User: How can a small helical binder cover a surface where greasy side chains lie among hydroxyl groups and charges, without leaving polar atoms buried and unpaired? The target is an anti-sigma factor antagonist from unclassified Acidobacteriota, possibly a single domain of it.

Target: MSLDIKSREERGVTVVVPRGRLTLDYGSRLHDEVKRVVEGGARRVLIDLSAVDYVDSHGLGQMVACQTTLRRHEGQLRFAGLNEKVHRLMEMTSIPRILQFDSDLPTGLSKLAGTA

Starting minibinder: QILFFALDLVSSDDLSESEILIALGIALSYKAFLIMPEYYGADDLDDYSPEELKEMKRIADEVFDRSAEKYNKFLENR

Predicted starting complex, target first:
Amino acid sequence: MSLDIKSREERGVTVVVPRGRLTLDYGSRLHDEVKRVVEGGARRVLIDLSAVDYVDSHGLGQMVACQTTLRRHEGQLRFAGLNEKVHRLMEMTSIPRILQFDSDLPTGLSKLAGTA
Amino acid sequence: QILFFALDLVSSDDLSESEILIALGIALSYKAFLIMPEYYGADDLDDYSPEELKEMKRIADEVFDRSAEKYNKFLENR
């Protein structure tokens, strides 16, 4: 299994797209990519999880670290695109109390693009 | 053990941002461990009795609740 992460710009929002597994085996690659785009000026970031099929506790920690990075730079972070299994994990850990999830990518984009 | 360390940490009324993040990370790690056995393999929980798992869940939930509340308060100041 692998992890590939790509980013694009859409309507003033930086969309970060991990593909694969968010696990200890891949270190802090998601957080590193978020740090990179924030250093480049990004302040409205959406993480599209639709191609993520597995998240462990290390992956959850990375997601929180991404939030903290955005808040330190007075930015905003949202997540979208969870498959059913990953969505259930998020709900059962209560992580939505501290992270912002949307049902789909267009919804997340609209909320971030509309907050300028 | 690490979970008890996190419980002691959140028992303080005056946590730094770093302490909040440490406690939150520990809590999420334990919550994920306890509720996602298919991601950790069949025998990840074999080392613990049902009573131990229930107590771990109670503590992890408390650490999460207290650290998440403080984390959100920190975010509201932005």
């Amino acid at each position: 299994m692998s992890l590939d992460i790509k980013s694009r710009e859409e309507r003033g929002v930086t969309v970060v797209v991990p593909r694969g597994r968010l696990t200890l085996d891949y270190g802090s690659r998601l957080h590193d990519e978020v740090k990179r785009v924030v250093e480049g000026g990004a302040r409205r970031v959406l993480i599209d999880l639709s191609a993520v099929d597995y998240v462990d506790s290390h992956g959850l920690g990375q997601m929180v670290a991404c939030q903290t990075t955005l808040r330190r730079h007075e930015g905003q972070l949202r997540f979208a695109g969870l498959n059913e299994k990953v969505h259930r994990l998020m709900e059962m850990t209560s992580i939505p109390r501290i992270l912002q999830f949307d049902s789909d990518l267009p919804t997340g984009l609209s909320k971030l693009a509309g907050t300028a | 053990q690490i979970l008890f360390f996190a419980l002691d940490l959140v028992s303080s009324d005056d946590l730094s941002e770093s302490e909040i993040l440490i406690a939150l990370g520990i809590a999420l790690s334990y919550k994920a461990f306890l509720i996602m056995p298919e991601y950790y393999g069949a025998d990840d929980l074999d080392d613990y009795s049902p009573e131990e798992l229930k107590e771990m869940k109670r503590i992890a939930d408390e650490v999460f609740d207290r650290s998440a509340e403080k984390y959100n308060k920190f975010l509201e100041n932005r």

Expert: It needs to match both shape and polarity. All structures and effects on binding here come from computation, with no experiment behind them. Initially, the binder's second helix lies against the target's Ser57, Thr93, Ile95 and Ile98, a loop reaches target Tyr54, and the fourth helix meets target Gln67, Thr68, Arg71 and Arg97. Each trial changes binder residues in the parent sequence, the best design so far, and is judged against it.

User: What does Ala32Leu/Arg78Gln do in the first trial?

Expert: It is predicted to strengthen binding, and both changes enter the parent sequence. In the second helix, alanine touches target Ser57, while the longer leucine also reaches Asp56. At the binder's tail, arginine only grazes target Arg71, and glutamine has no lasting partner. Better filling or less charge repulsion could account for the gain.

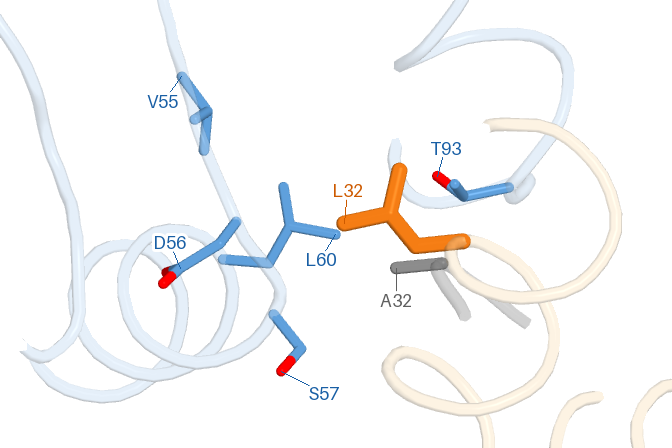
Ala32Leu is shown near target Asp56, Ser57 and Leu60, with the old side chain gray, the new one orange and target residues blue. The close-ups each come from a single predicted structure, whose polar contacts are dashed; the discussion ignores those that don't recur across predictions.

User: What about Asn72Trp?

Expert: Computed binding goes down sharply, and no reliable bound arrangement emerges. This fourth-helix asparagine hydrogen-bonds to the backbone of target Arg97. A bulky indole probably cannot fit there and reproduce that bond.

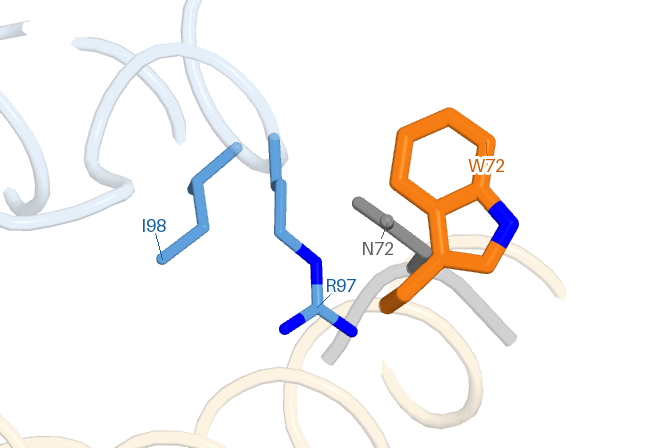
Asn72Trp is shown beside target Arg97 and Ile98.

User: And Ser29Asn/Tyr39Leu/Glu69Asp?

Expert: The set is computed to be unfavorable. Binder Asn29 gains a hydrogen bond to target Ser57, and Asp69 a salt bridge to target Arg97. In the loop, residue 39 trades target Lys85 for Tyr54, while binder Ile35 loses target Leu89 and Tyr40 loses target Tyr54. Those losses may outweigh the new polar pairs.

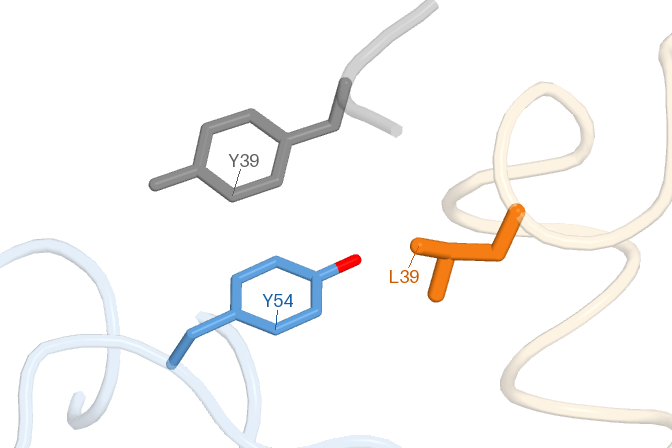
Tyr39Leu is shown near target Tyr54, with the old binder laid onto the new pose.

User: How does Leu28Phe/Leu32Arg/Leu75Glu fare?

Expert: It is predicted to destabilize the complex greatly. Binder Leu28 rests against target Leu60 and Ile95, and phenylalanine spreads over more of that area. Arg32 hydrogen-bonds to target Tyr54 and the Val55 backbone. On the fourth helix, Glu75 loses leucine's contact with target Gln67 and its backbone bond to target Arg71. Crowding or a partly buried charge may be the cost, so more contact need not mean better fit.

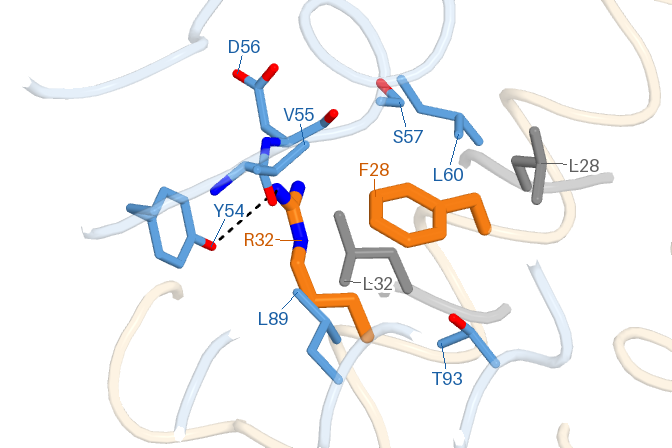
Leu28Phe and Leu32Arg are shown with target Tyr54, Ser57, Leu60 and Thr93.

User: What happens with Leu28Glu/Leu32Ile/Phe64Ile?

Expert: These are predicted to weaken binding severely, leaving the binder's placement uncertain. A carboxylate replaces the leucine facing target Leu60 and Ile95, and the fourth helix loses the ring lying against target Ser94 and Arg97. Burying charge is a plausible penalty, though no change is tested alone.

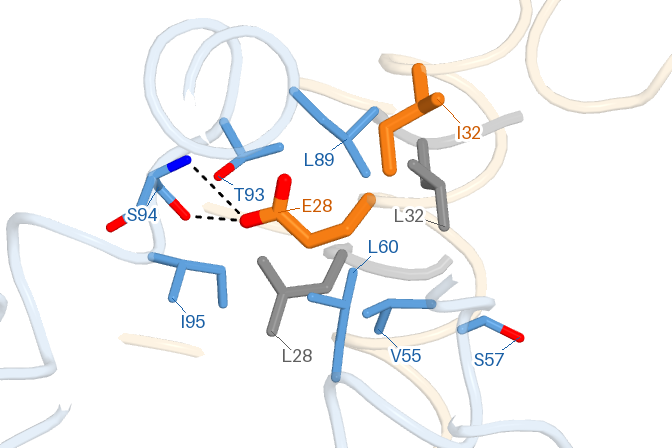
Leu28Glu and Leu32Ile are shown near target Ser57, Leu60 and Ile95.

User: What comes of Leu28Ala/Leu75Tyr/Glu76Gly?

Expert: Computed binding goes down. Binder Ala28 hardly reaches target Leu60 and Ile95, probably leaving a gap. Tyr75 still touches target Arg71 but loses the backbone bond and target Gln67. Position 76 has no partner either way, although glycine may loosen the helix.

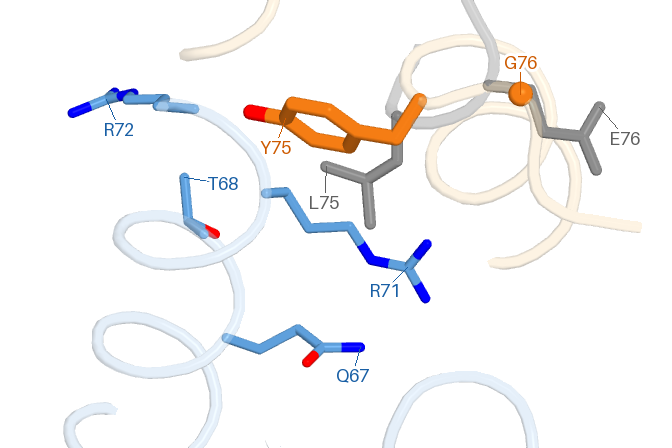
Leu75Tyr and Glu76Gly are shown near target Gln67, Arg71 and Arg72.

User: And the trial with Asn72Ser/Leu75Met?

Expert: The pair is predicted to weaken binding. Serine, perhaps too short, loses asparagine's bond to the target Arg97 backbone and only brushes Ile98. Methionine keeps target Arg71 but gives up the same interactions as the other Leu75 replacements. New hydrogen bonds from binder Tyr40 to target Ser57 apparently do not compensate.

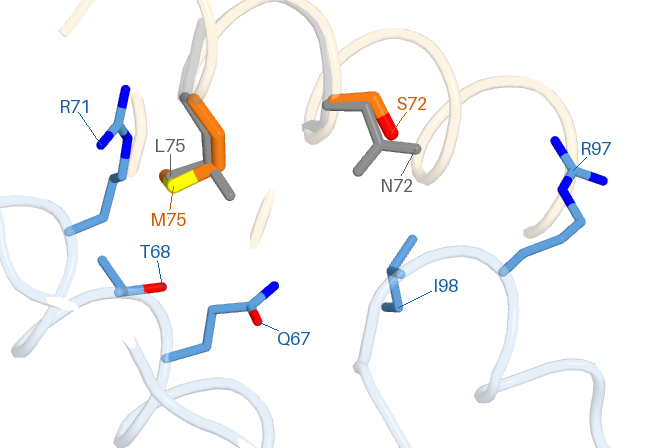
Leu75Met and Asn72Ser are shown with target Gln67, Arg71, Arg97 and Ile98.

User: What does Leu21Ile/Leu32Val/Tyr71Ile do?

Expert: It is computed to be highly unfavorable, with no dependable model of the complex. Binder Tyr71 normally lies against target Val64 and Ile98 and hydrogen-bonds to Thr68, a bond isoleucine's side chain cannot make. The other changes put beta-branched residues, which suit helices less well than leucine, into the second helix. Either effect could contribute.

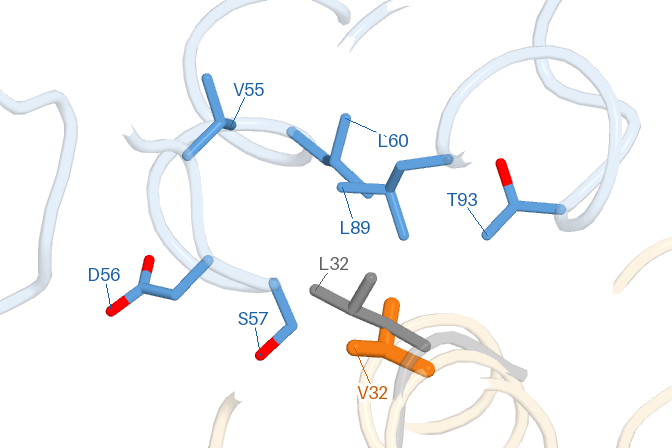
Leu32Val is shown near target Asp56, Ser57 and Leu60.

User: How about Leu32Thr/Tyr40Trp?

Expert: Computed binding is essentially unchanged, and the parent sequence stays. Threonine only skims the target around Ser57, where leucine sits snugly. In the loop, tryptophan loses tyrosine's contacts with target Tyr54 and Leu89. The contacts do not explain this tolerance, but it suggests neither original side chain is indispensable.

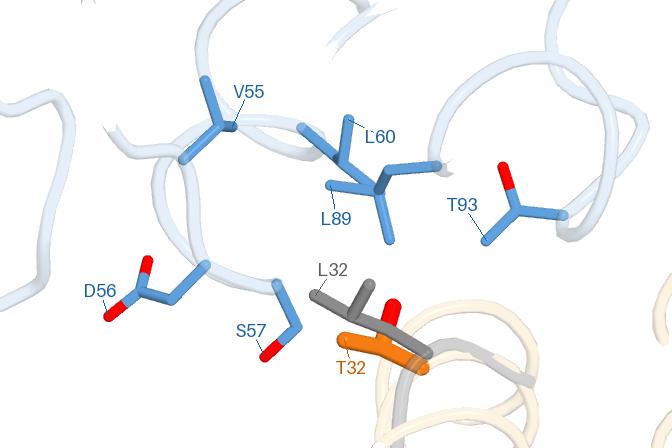
Leu32Thr is shown near target Ser57, Leu60, Leu89 and Thr93.

User: What is the result of Tyr39Ile/Tyr71Gln?

Expert: Computed binding goes down steeply. Binder residue 39 moves from target Lys85 to Arg88 and Leu89. Gln71 loses tyrosine's bond to target Thr68 and scarcely meets Val64 and Ile98, while binder Leu75 loses part of its hold. A flexible amide seems a poor substitute for the broad ring, though the loop change may contribute.

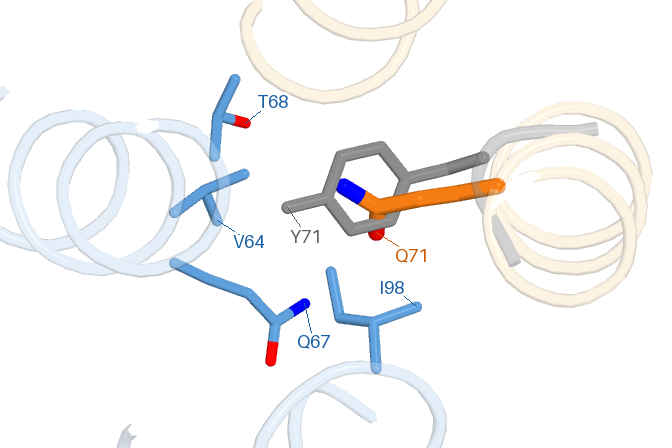
Tyr71Gln is shown with target Val64, Gln67, Thr68 and Ile98.

User: What does Leu21His do?

Expert: It is predicted to stabilize the complex and joins the parent sequence. This second-helix leucine makes only glancing contact with target Val64 and Thr68. Histidine lies against Thr68 and hydrogen-bonds to it, so a polar ring appears to suit that hydroxyl. Binder Glu17 also gains contact with target Thr68, and binder Tyr71 a bond to target Gln67.

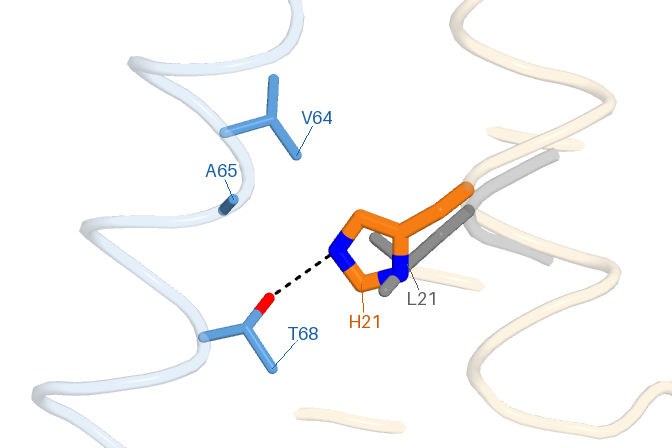
Leu21His is shown beside target Val64, Ala65 and Thr68.

User: And Leu28Ser/Ser29Gly/Tyr71His?

Expert: Together they are predicted to destabilize the complex. Binder Ser28 still meets target Leu60 and Ile95, but offers them a small polar group. Gly29 loses serine's bond to target Ser57. His71 keeps target Val64 and Gln67 but loses Thr68 and Ile98. Smaller side chains probably leave both helices less well seated.

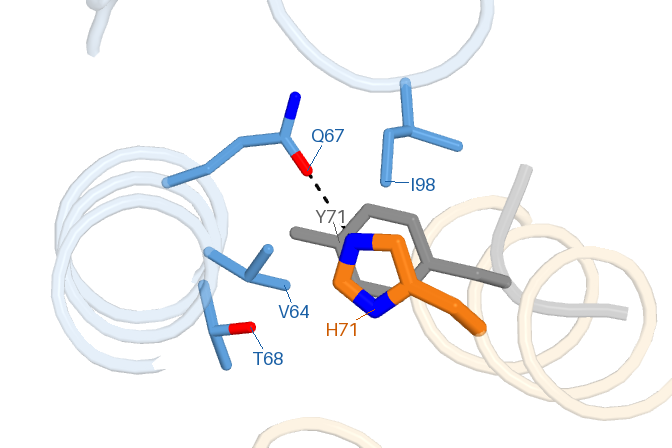
Tyr71His is shown with target Val64, Gln67, Thr68 and Ile98.

User: What follows from His21Lys/Tyr39Arg/Tyr71Phe?

Expert: This trial is computed to be unfavorable. Binder Lys21 touches target Thr68 without histidine's hydrogen bond. Phe71 retains contact with target Val64 and Ile98 but loses tyrosine's hydrogen bonds. Arg39 lies against target Tyr54, losing a backbone bond to it and contact with Lys85 and Leu89. The lost bonds are a likely cause.

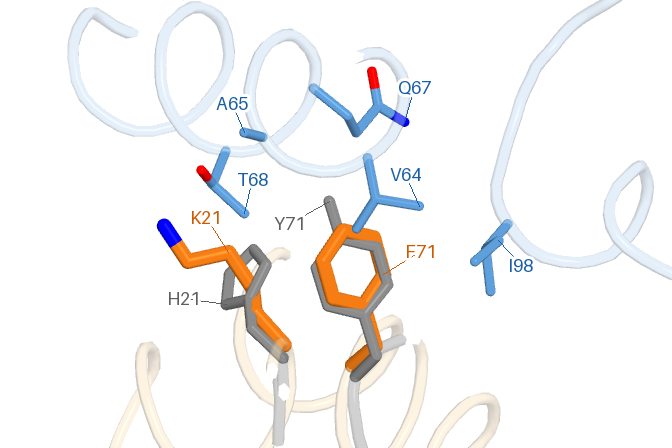
Tyr71Phe and His21Lys are shown near target Val64, Gln67 and Thr68.

User: What about Lys31His?

Expert: It is predicted to weaken binding greatly. Like lysine, this second-helix histidine rests against target Thr93, and it adds a bond to that residue's backbone. Farther away, binder Asn72 loses its bond to target Arg97. The stiffer ring may shift the binder, but the local contacts do not explain so large an effect.

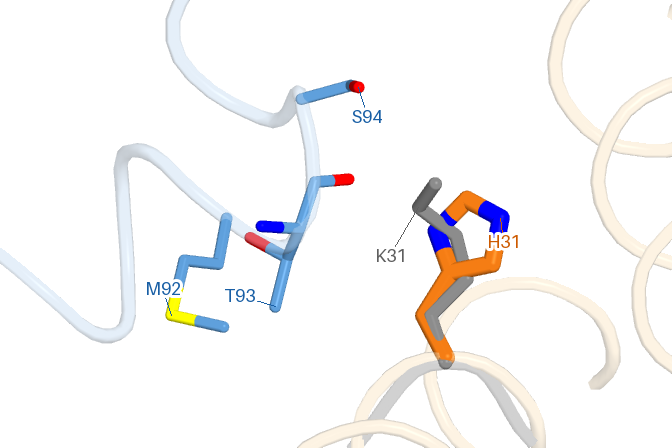
Lys31His is shown beside target Met92, Thr93 and Ser94.

User: How does His21Lys/Ser29Asp/Tyr39Arg turn out?

Expert: Computed binding goes down a long way. Binder Lys21 loses the bond to target Thr68, while Asp29 keeps serine's bond to target Ser57. Arg39 hydrogen-bonds to target Tyr54 but approaches the target's Arg21, which may repel it. Binder Leu28 also loses target Ile95, so the blame may be shared.

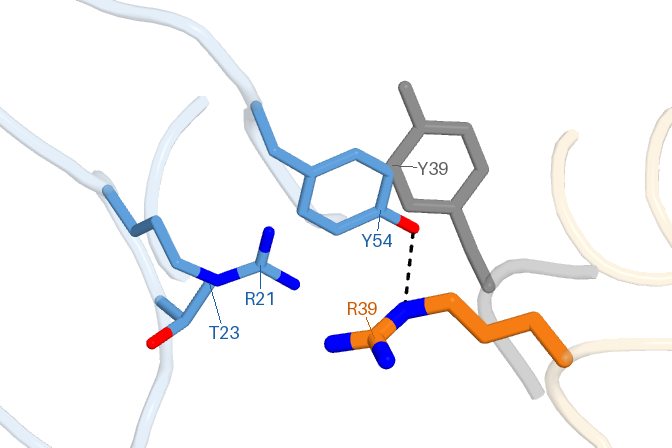
Tyr39Arg is shown near target Arg21, Thr23 and Tyr54, with the old binder laid onto the new pose.

User: And His21Ser/Tyr40Leu/Asp65Ser?

Expert: These are computed to be strongly unfavorable. Binder Ser21 no longer reaches target Thr68, and Leu40 loses tyrosine's faint contact with target Tyr54 and Asp56. On the fourth helix, Ser65 replaces a salt bridge to target Arg97 with a hydrogen bond. Losing histidine probably matters, given its predicted benefit alone.

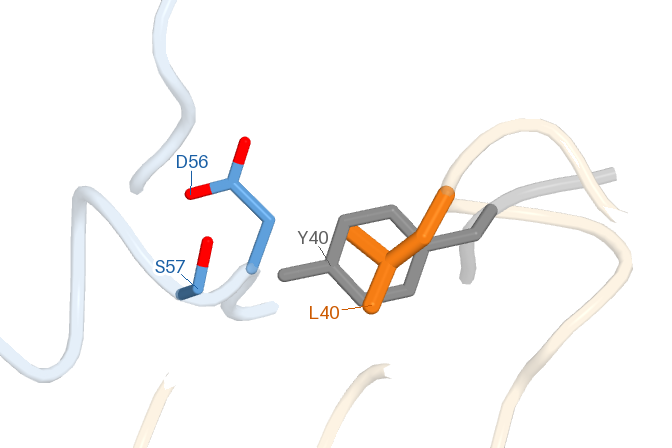
Tyr40Leu is shown near target Asp56 and Ser57.

User: What does Asp65Asn/Ser67Ala/Glu69Asp do?

Expert: Computed binding goes up, and all three enter the parent sequence. Binder Asn65 hydrogen-bonds to target Arg97, and the salt bridge passes to Asp69, where glutamate had no steady partner. Ala67, like serine, makes no lasting contact but may steady the helix. Asp69 also formed this bridge in an unfavorable trial, so it cannot take the credit alone.

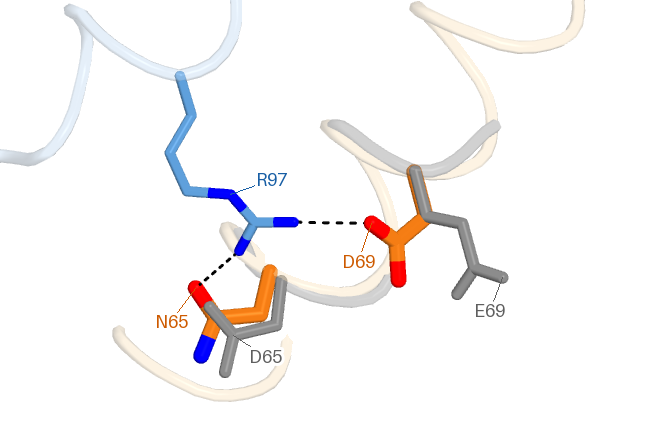
Asp65Asn and Glu69Asp are shown beside target Arg97.

User: What about Ser29Phe/Met36Asp/Tyr39Gln?

Expert: The combination is predicted to strengthen binding and is carried forward. Binder Phe29 covers target Ser57, which serine only grazes in this parent sequence, and Leu28 gains target Thr93. In the loop, Asp36 gives up methionine's contact with target Leu89, while Gln39 keeps touching target Tyr54 but loses the backbone bond and Lys85. Closer helix packing and a more water-friendly loop may outweigh those losses.

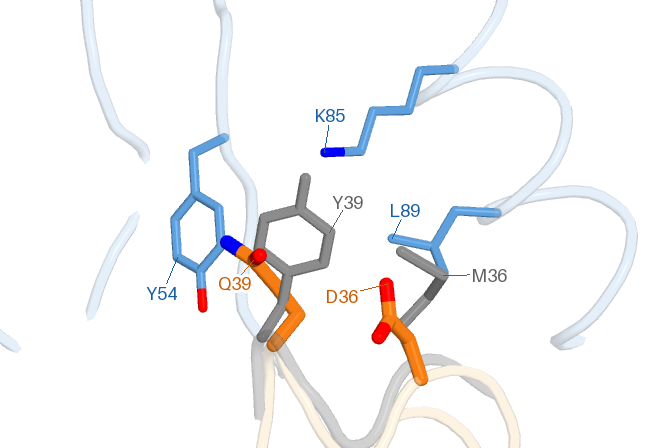
Tyr39Gln and Met36Asp are shown near target Tyr54, Lys85 and Leu89.

User: And Leu32Ile/Ile35Thr?

Expert: The pair is predicted to destabilize the complex. Binder Ile32 loses leucine's contacts with target Asp56 and Leu60. Thr35, on the same helix, keeps target Met92 but loses Thr93. Binder Lys31 and Tyr40 also lose bonds to the target backbone. A looser fit seems likely, despite a new salt bridge from binder Asp36 to target Arg88.

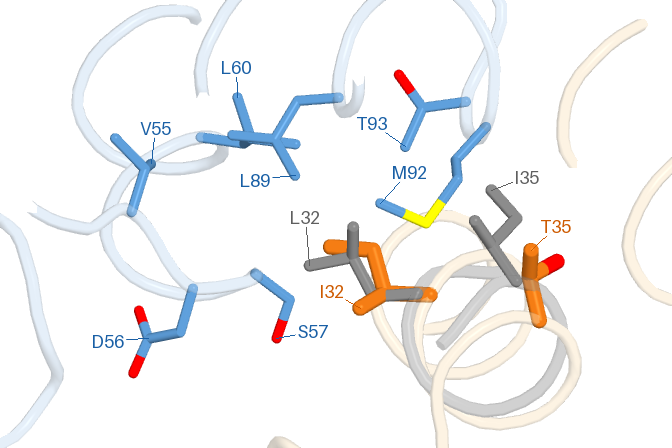
Leu32Ile and Ile35Thr are shown with target Asp56, Leu60, Met92 and Thr93.

User: Which design is best overall, and what does this target want?

Expert: The best carries Leu21His/Ser29Phe/Ala32Leu/Met36Asp/Tyr39Gln/Asp65Asn/Ser67Ala/Glu69Asp/Arg78Gln. It is predicted to bind far more strongly than the start, with a confidently modelled interface.

Final minibinder: QILFFALDLVSSDDLSESEIHIALGIALFYKLFLIDPEQYGADDLDDYSPEELKEMKRIADEVFNRAADKYNKFLENQ

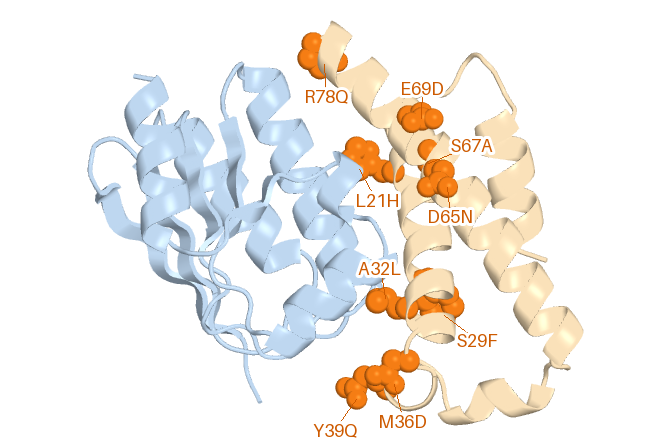
The final complex is shown with the target pale blue, the binder pale orange and side chains that differ from the start as orange spheres.

The predictions favor a largely nonpolar second helix, with binder Leu24, Leu28, Leu32 and Ile35 covering target Ile98, Ile95, Leu60 and Met92, and Phe29 over target Ser57. Beside these, they favor binder His21 bonding to target Thr68 and flexible Lys31 along target Thr93. The loop can accept polar residues at 36 and 39.

On the fourth helix, they favor binder Tyr71, whose ring and hydroxyl suit target Val64, Ile98, Gln67 and Thr68, with Phe64 against target Ile95 and Leu75 against target Gln67 and Arg71. Target Arg97 is well served by binder Asn65, Asp69 and Asn72.

The clearest changes to avoid are tryptophan at binder position 72 and histidine at 31, each computed to be very unfavorable alone. With less certainty, since they come only in combinations, the predictions also disfavor arginine at 39 and replacing Leu28, Tyr71 or Leu75.